Student: The target is a tRNA-modifying enzyme from Bacteroidota.

Target sequence: MSGPKGFKRSTPPLLCWEFCAKAFHDLPECDEYDQSTIVKNLKIGGFTKQSFIDWKGRTCAVVFTKGCNFRCSYCHNPSLVLKNQIKKMPDIDPDEILDYLKSRKDWLDGVVVTGGEPTLHIGLPEFLCKIKSLGLAVKLDTNGSNPCLLKELIAHELVDYVAMDIKTCLKKEAYNEITNCSDQNLIEKIQQSLEVLRSSGIDYQLRTTALPGHHTEAVMNELKQQFGGEHYVVQKFREGDVLGKYED

Starting nanobody sequence: EVQLVESGGGVVQPGGSLRLSCAASGFTFSEAFMYWYRQAAGIERELIARIRPDGGTKYVDSVKGRFTISRDNSENTMYLQMNSLRAEDTGLYYCAKPTEASFGEEPKPIWGQGTLVTVSS

Co-folded model of the target and the binder:
Amino acid sequence: MSGPKGFKRSTPPLLCWEFCAKAFHDLPECDEYDQSTIVKNLKIGGFTKQSFIDWKGRTCAVVFTKGCNFRCSYCHNPSLVLKNQIKKMPDIDPDEILDYLKSRKDWLDGVVVTGGEPTLHIGLPEFLCKIKSLGLAVKLDTNGSNPCLLKELIAHELVDYVAMDIKTCLKKEAYNEITNCSDQNLIEKIQQSLEVLRSSGIDYQLRTTALPGHHTEAVMNELKQQFGGEHYVVQKFREGDVLGKYED
Amino acid sequence: EVQLVESGGGVVQPGGSLRLSCAASGFTFSEAFMYWYRQAAGIERELIARIRPDGGTKYVDSVKGRFTISRDNSENTMYLQMNSLRAEDTGLYYCAKPTEASFGEEPKPIWGQGTLVTVSS
């Protein structure tokens, strides 16, 4: 039996939670965390018990993590991103979510993990591992800013589908304008995440929310030229309660 | 308007069979997940079978191997074939269209008035 993608093993795999704790601890960005509390470091701000639209052809639950490293003015989840709103939103205990999923595992096909940015959470791998142990598939929504973790999640088969945002053309100034993110290496990280998706064989979708004042015809043509040959979708911007209406 | 009309209920002896039908209208049936629920007297409605748009099925353990859910997308109709019926299968059977749960809310199916199945000697 072959192990996770990128690994070929003749030995039995580790127990799910022990595997995740060991593998995640060895990742460069995980070094300073206490492994005995890894799941407790996952901050969940929302939970949808049943959805038919967040994963086409699947009945799924949706988990919304708190916090994002981006500050996109068009973000429709300001309560999951802005510090003053995050403080007001109660945390949902991951164990309560896991208990619900266990009680419904015969009727759910999977779980979508989204929110702000799920890959910011050191507890994410262990949480996904527990979901997988229930026999549920996992779809991860991500902004692609953590290629190292994304690669490990895929290699250890903790995710089955990835929806990755491509905010705009892969140019530093354009990306900074939309995301208000100060990471000087952001474009390189997005490109690394794309390479991870393209080389892994995982099912994935790339998606862009088209903003009237930014995503001009020229910008959209460039995006379609670069990504139109793969699973790429453009989402229409919808007015509403967006992050740009608030001060952080 | 979503409408679901169940039929095929009746009185049957233990060990007998019934075939329930659910005629659907007001939505794109071929893309919908469809459910059967049942309700015995004094008990909450119980989800007993589910069929996906692609035909994939699931059942609660108490009916597995005896009940078969199926769909005919050309007729906008879902079926429940019930074999080896037992007295404990007596109840009101509902066809249901499951709905999305809003953030923080419980899902609430849309269903019809139901069809009565009575298993008695």

Tutor: All structures and outcomes here are computed rather than measured, with each design judged at its predicted interface.

Student: The first trial makes Gly104→Phe + Glu106→Tyr in the nanobody's CDR3. Gly104 grazes target Phe47, and Glu106 forms a salt bridge with target Lys49. What happens?

Tutor: The pair is predicted to weaken binding, so the starting design remains our reference, the best so far. The variant has no reliable pose. Losing the salt bridge or crowding the loop could be responsible.

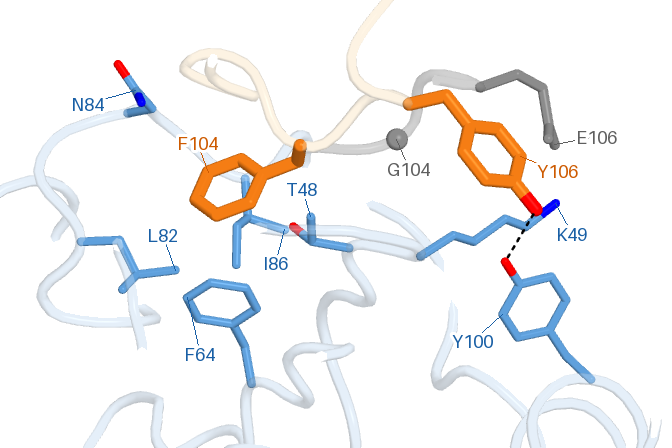
Gly104→Phe + Glu106→Tyr near target Lys49 and Phe64, with old side chains in gray, new ones in orange and target residues in blue. These views use one predicted model apiece and draw its polar contacts as dashes; some don't hold up in repeat predictions, and the text doesn't count them.

Student: What about Ala101→Val + Gly104→Pro, also in CDR3? Ala101 rests against target Gln50, their backbones hydrogen bonded, while Gly104 lies by target Phe47.

Tutor: Predicted affinity decreases, and the binder's placement is uncertain. Both valine and proline restrict the backbone, so they may disfavor the loop shape that fits here.

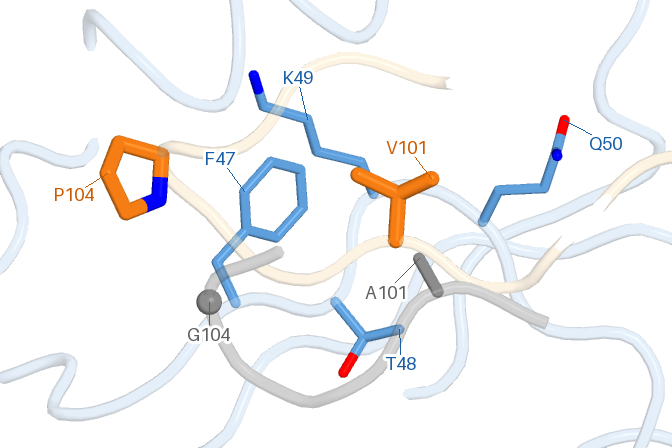
Ala101→Val + Gly104→Pro beside target Phe47, Lys49 and Gln50.

Student: And Glu100→Gln alone? This CDR3 glutamate touches target Ser51, Phe52 and Ile53, hydrogen bonding to the serine and the phenylalanine's backbone.

Tutor: That swap is predicted to strengthen binding and enters the reference. Gln100 keeps both hydrogen bonds and still lies against target Ser51 and Ile53. Its shape is nearly the same, so the likely benefit is shedding a negative charge that is costly to bury, especially near target Asp54.

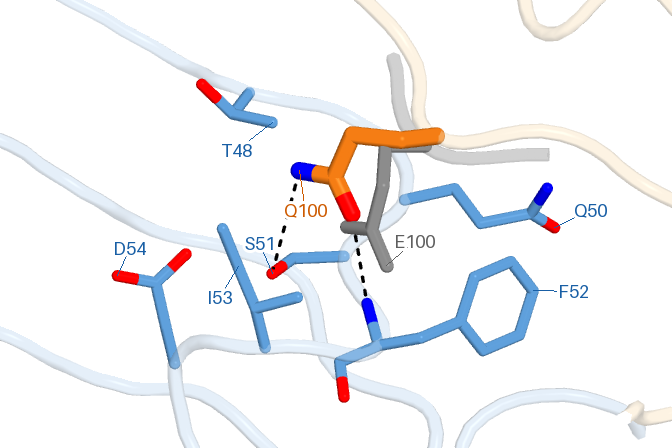
Glu100→Gln with target Ser51, Phe52, Ile53 and Asp54.

Student: Next is Thr99→Lys + Phe103→Trp in CDR3. Thr99 bonds through its backbone to target Gln50, and Phe103 sits on target Gly46 and Phe64.

Tutor: This is expected to be a weaker binder. Lys99 keeps the backbone bond, but Trp103 moves to target Phe47, Lys49, Ile92 and Glu96. New backbone bonds form, while binder Gln100 loses its hydrogen bonds. The rearrangement may cost more than it returns, though neither swap can be blamed alone.

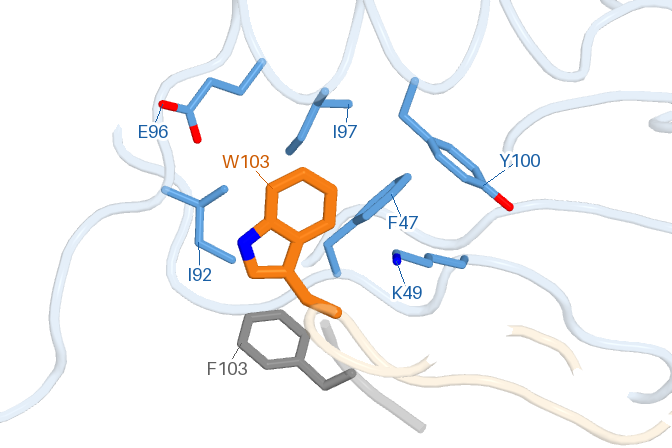
Phe103→Trp near target Phe47, Lys49, Ile92 and Glu96, with the old binder laid onto the new pose.

Student: How does Gly104→Ile + Glu105→Trp fare? In the reference, Gly104 shares a backbone hydrogen bond with target Phe47, and its neighbor Glu105 only brushes target Lys49.

Tutor: Predicted affinity decreases sharply, and no dependable pose emerges. Every replacement of Gly104 so far has been in a losing pair, which suggests, without isolating it, that the loop needs glycine's small size or flexibility.

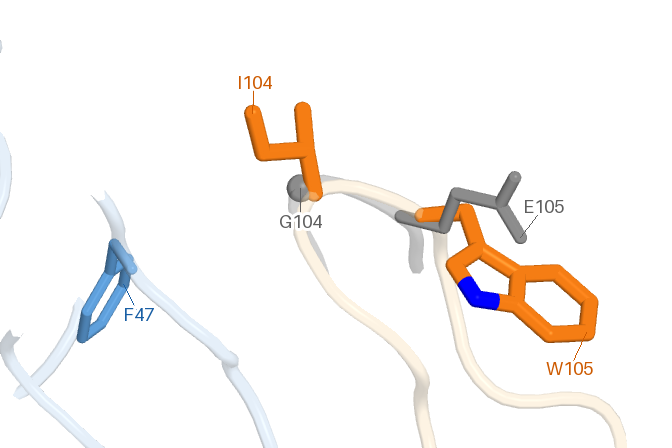
Gly104→Ile + Glu105→Trp beside target Phe47.

Student: What of Phe33→Glu + Tyr59→Val? Phe33 in CDR1 lies against target Phe52, Gly57 and Arg58, while Tyr59 in CDR2 just reaches target Trp107.

Tutor: Together they are predicted to impair binding. Glu33 still touches target Phe52 and hydrogen bonds to target Thr59, and Val59 stays peripheral. Binder Arg50 and Arg52 also gain bonds to the target backbone, but polar contacts apparently cannot replace the ring's broad packing.

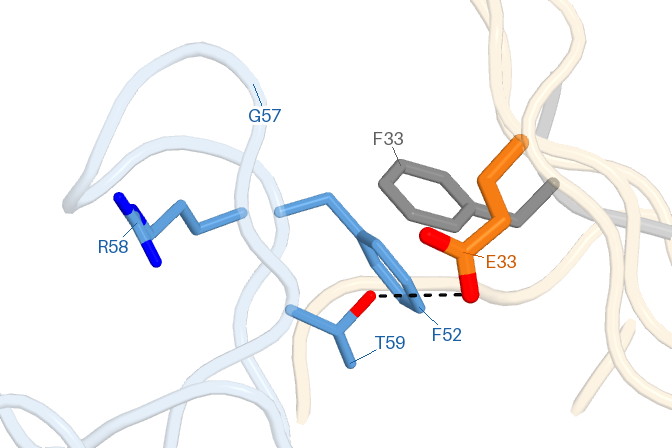
Phe33→Glu among target Phe52, Gly57, Arg58 and Thr59.

Student: Then comes Phe103→Trp + Pro109→Tyr in CDR3. Phe103 contacts target Gly46 and Phe64, whereas Pro109 has no lasting partner.

Tutor: Predicted affinity increases, and both swaps join the reference. This time Trp103 keeps the original contacts and extends to target Leu80 and Met89, while Tyr109 hydrogen bonds to target Gln50. The larger ring plausibly covers more of this hydrophobic patch, but either swap could supply the gain.

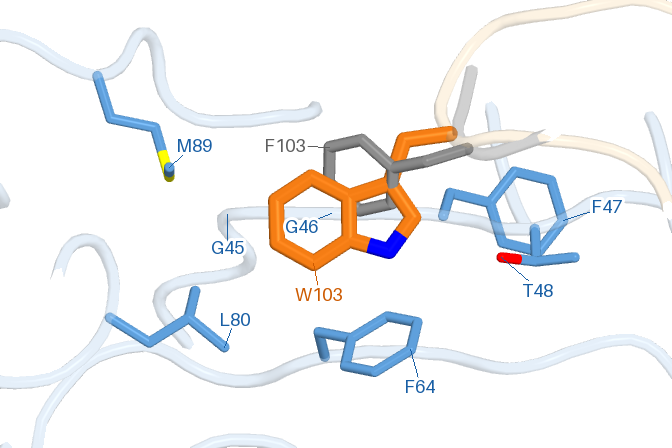
Phe103→Trp with target Gly46, Phe64, Leu80 and Met89.

Student: What does Gln100→Trp do? The glutamine touches target Ile53 and hydrogen bonds to target Ser51 and the backbone of target Phe52.

Tutor: It is predicted to weaken binding greatly. There is no trustworthy pose to inspect, but tryptophan is probably too bulky here and cannot reproduce the amide's hydrogen bonds.

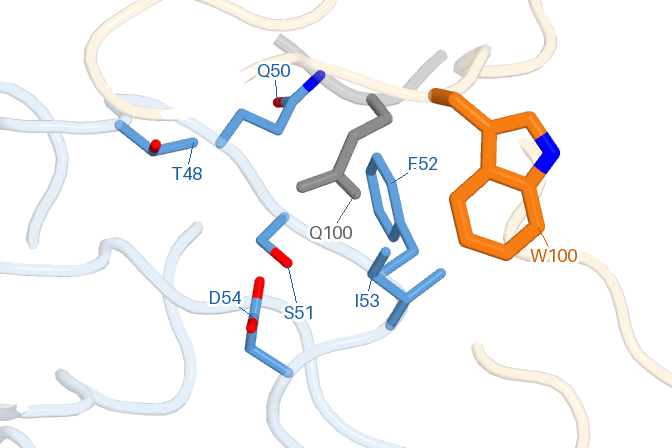
Gln100→Trp near target Ser51, Phe52 and Ile53, with the variant laid onto the earlier design's pose.

Student: And Ala101→Gln, where alanine leans on target Gln50 and pairs with its backbone?

Tutor: Predicted affinity is about the same, so the reference stands. Gln101 bonds to the backbone of target Gln50 and Phe52 and touches target Ser51 and Ile53, while binder Gln100 loses its hydrogen bonds. One glutamine seems to take over the other's job, with no net gain.

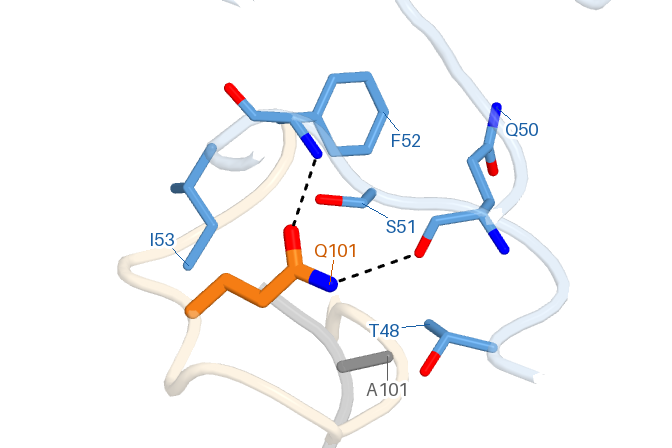
Ala101→Gln near target Gln50, Ser51, Phe52 and Ile53, with the old binder laid onto the new pose.

Student: In CDR2, what about Arg52→Glu + Lys58→Glu? Arg52 forms a salt bridge with target Asp109 but lies near the positive target Arg58. Binder Lys58 rests on target Asp106 and Trp107.

Tutor: The variant is expected to be a much weaker binder, and it cannot be placed with confidence. Both swaps put negative charge where the binder meets target aspartates, so repulsion and the lost salt bridge are likely causes.

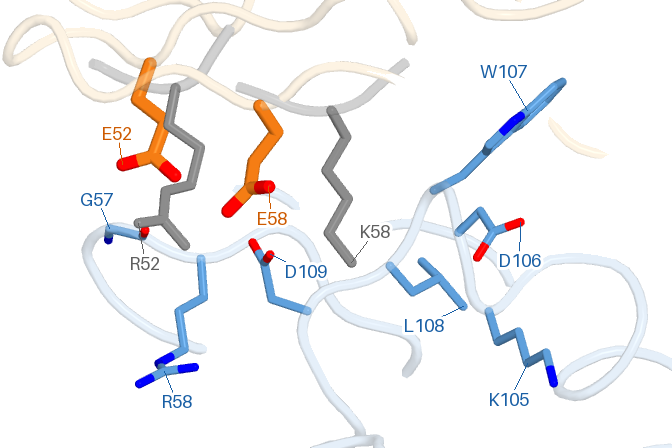
Arg52→Glu + Lys58→Glu with target Arg58, Asp106, Trp107 and Asp109.

Student: How about Phe33→Leu + Asp54→Arg? Phe33 now covers target Phe52, Gly57, Arg58 and Thr59, and the binder's Asp54, in CDR2, lightly touches target Arg58.

Tutor: These swaps are predicted to impair binding severely, leaving the pose unresolved. Leucine lacks the flat aromatic face, and the new arginine may repel target Arg58. Either could account for the loss.

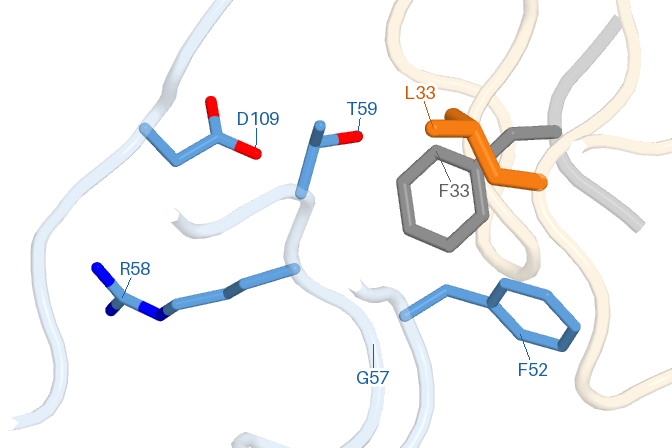
Phe33→Leu beside target Phe52, Gly57, Arg58 and Thr59.

Student: What follows from Pro98→Ile? This proline, early in CDR3, sits against target Phe52.

Tutor: Predicted affinity decreases steeply. Ile98 meets target Gln50 and Trp107 instead of Phe52, and binder Lys58 loses its contact with that tryptophan. Proline probably both fits the aromatic ring and sets the loop's course, which hydrophobicity alone cannot do.

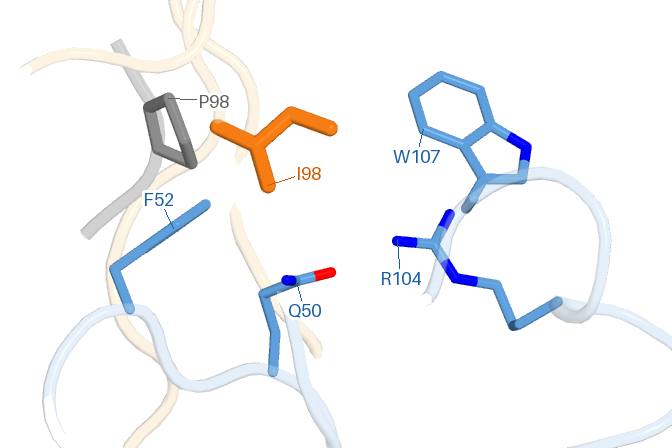
Pro98→Ile with target Gln50, Phe52 and Trp107.

Student: The next trial is Lys58→Gly + Thr99→Lys. Lys58 lies along target Asp106 and Trp107, while Thr99 now only skims target Gln50 and Phe52.

Tutor: This pair is predicted to improve binding and is carried into the reference. Gly58 hardly reaches target Trp107, and Lys99 makes a backbone hydrogen bond to target Gln50. That bond may help, but the contacts do not fully explain the gain, and Lys99 also appears in an earlier losing pair.

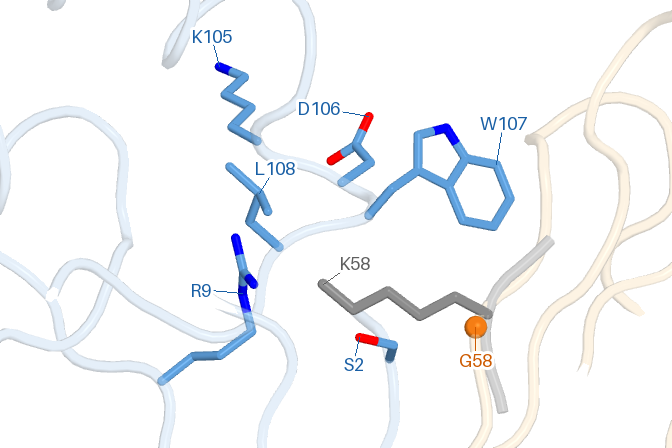
Lys58→Gly near target Asp106 and Trp107.

Student: What about Ala101→Leu? The alanine still has its packing and backbone bond with target Gln50.

Tutor: Predicted binding is essentially unchanged, and alanine stays. Leu101 touches target Lys49 and Gln50 without the backbone bond, while binder Glu106 and Pro107 lose packing in the same area. Again, the larger side chain seems only to redistribute contacts.

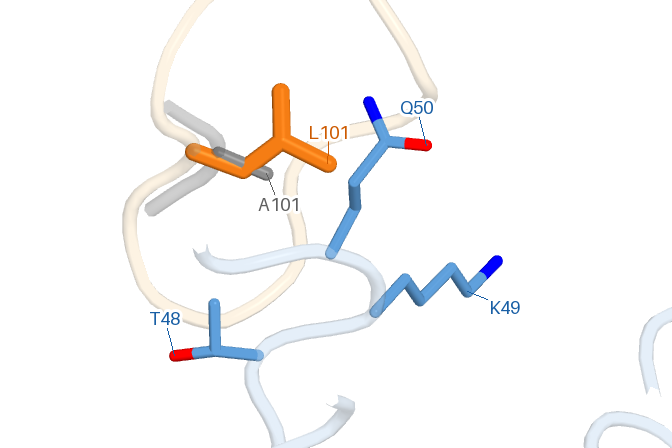
Ala101→Leu beside target Thr48, Lys49 and Gln50.

Student: And Gly58→Lys + Gln100→Asp? Gly58 makes only a glancing contact with target Trp107, and Gln100 engages target Ser51, Phe52 and Ile53 as before.

Tutor: This is expected to be a far weaker binder. Lys58 regains target Asp106 and Trp107, but Asp100 loses target Ile53 and the hydrogen bond to target Ser51. Binder Trp103 also leaves target Leu80 and Met89, and Gly104 loses its backbone bond. A short, charged residue at 100 may unsettle the loop, consistent with glutamine outperforming glutamate, though the restored lysine could contribute.

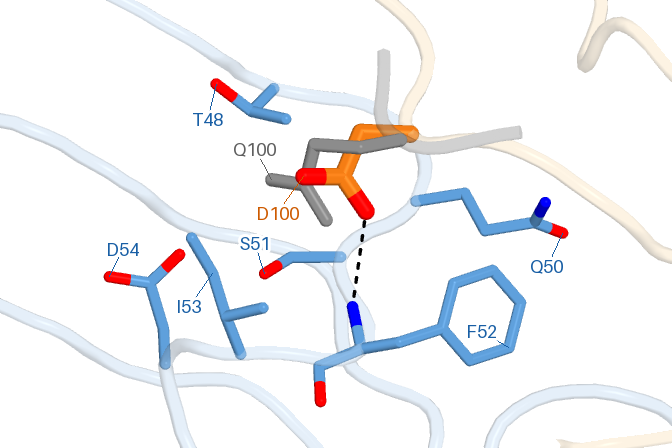
Gln100→Asp with target Ser51, Phe52, Ile53 and Asp54.

Student: What happens with Arg52→Leu + Glu106→Asp? The old residues form salt bridges with target Asp109 and Lys49, respectively.

Tutor: They are predicted to weaken binding substantially. Asp106 keeps its salt bridge but no longer packs against the lysine. Leu52 loses its bridge and merely grazes target Gly6 and Gly57. That missing charge pair is the likelier cause, although it is not isolated.

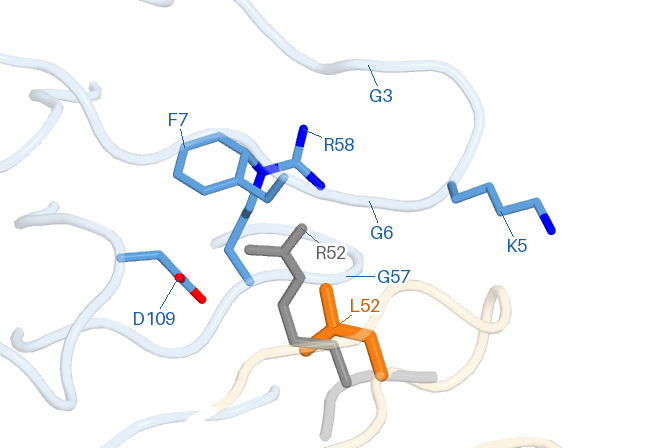
Arg52→Leu near target Gly6, Gly57, Arg58 and Asp109.

Student: How does Arg52→His + Lys99→Leu compare? Arg52 pairs with target Asp109 close to target Arg58, and Lys99 bonds through its backbone to target Gln50.

Tutor: Predicted affinity decreases. Leu99 preserves the backbone bond, and His52 hydrogen bonds to target Asp109 and the backbone of target Gly57. However, the arginine's salt bridge is gone, as is one between binder Asp54 and target Arg58. A mostly neutral histidine probably replaces arginine only in part.

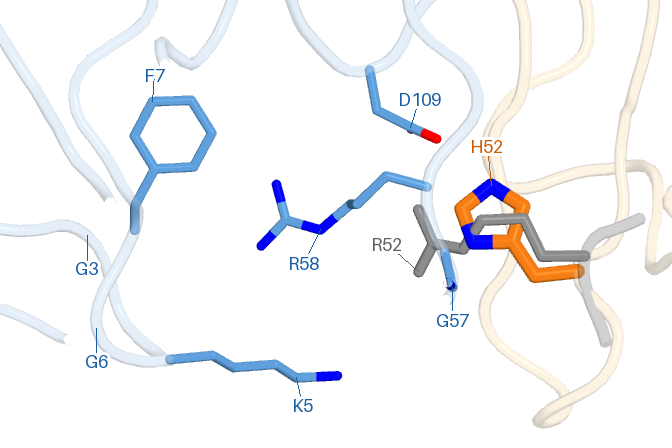
Arg52→His with target Gly57, Arg58 and Asp109.

Student: Which design comes out best overall?

Tutor: The one carrying Lys58→Gly + Thr99→Lys + Glu100→Gln + Phe103→Trp + Pro109→Tyr. It is expected to be a much stronger binder than the start, with moderate confidence in its modelled interface.

Its sequence: EVQLVESGGGVVQPGGSLRLSCAASGFTFSEAFMYWYRQAAGIERELIARIRPDGGTGYVDSVKGRFTISRDNSENTMYLQMNSLRAEDTGLYYCAKPKQASWGEEPKYIWGQGTLVTVSS

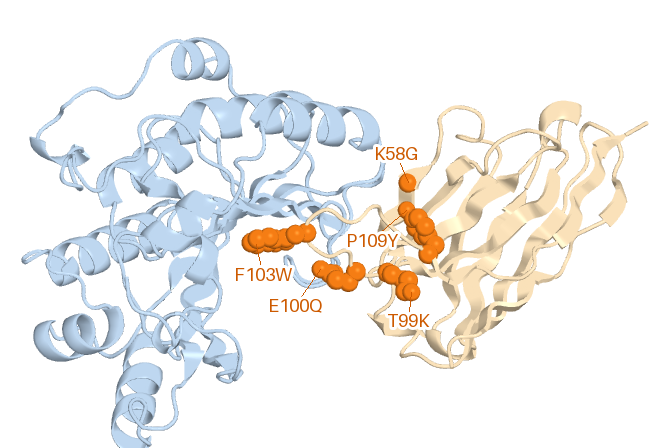
The whole final complex, with the target in pale blue, the binder in pale orange and side chains that differ from the start as orange spheres.

Student: So what does this target want from a binder?

Tutor: The predictions favor a CDR3 that follows the target from Phe47 to Ile53. The clearest evidence, from single swaps, supports binder Pro98 against target Phe52 and a neutral, hydrogen-bonding glutamine at 100. Position 101 accepts glutamine or leucine without benefit.

Paired swaps give less certain support to the rest. In CDR3, they favor tryptophan at 103 on the hydrophobic patch around target Phe64, glycine at 104, glutamate at 106 facing target Lys49, and tyrosine at 109 bonding to target Gln50. Elsewhere, they favor an aromatic ring at 33 and arginine at 52 opposite target Asp109. Binder Gly58 and Lys99 help as a pair, for unclear reasons. Binder Leu47, Arg50 and Val60 contact target Trp107, but no trial varies them.

The designs predicted to bind less well suggest what to avoid: an acid or a bulky ring at 100, replacing Pro98 or Gly104, giving up the ring at 33 or the positive charge at 52, and placing acids opposite the target's aspartates.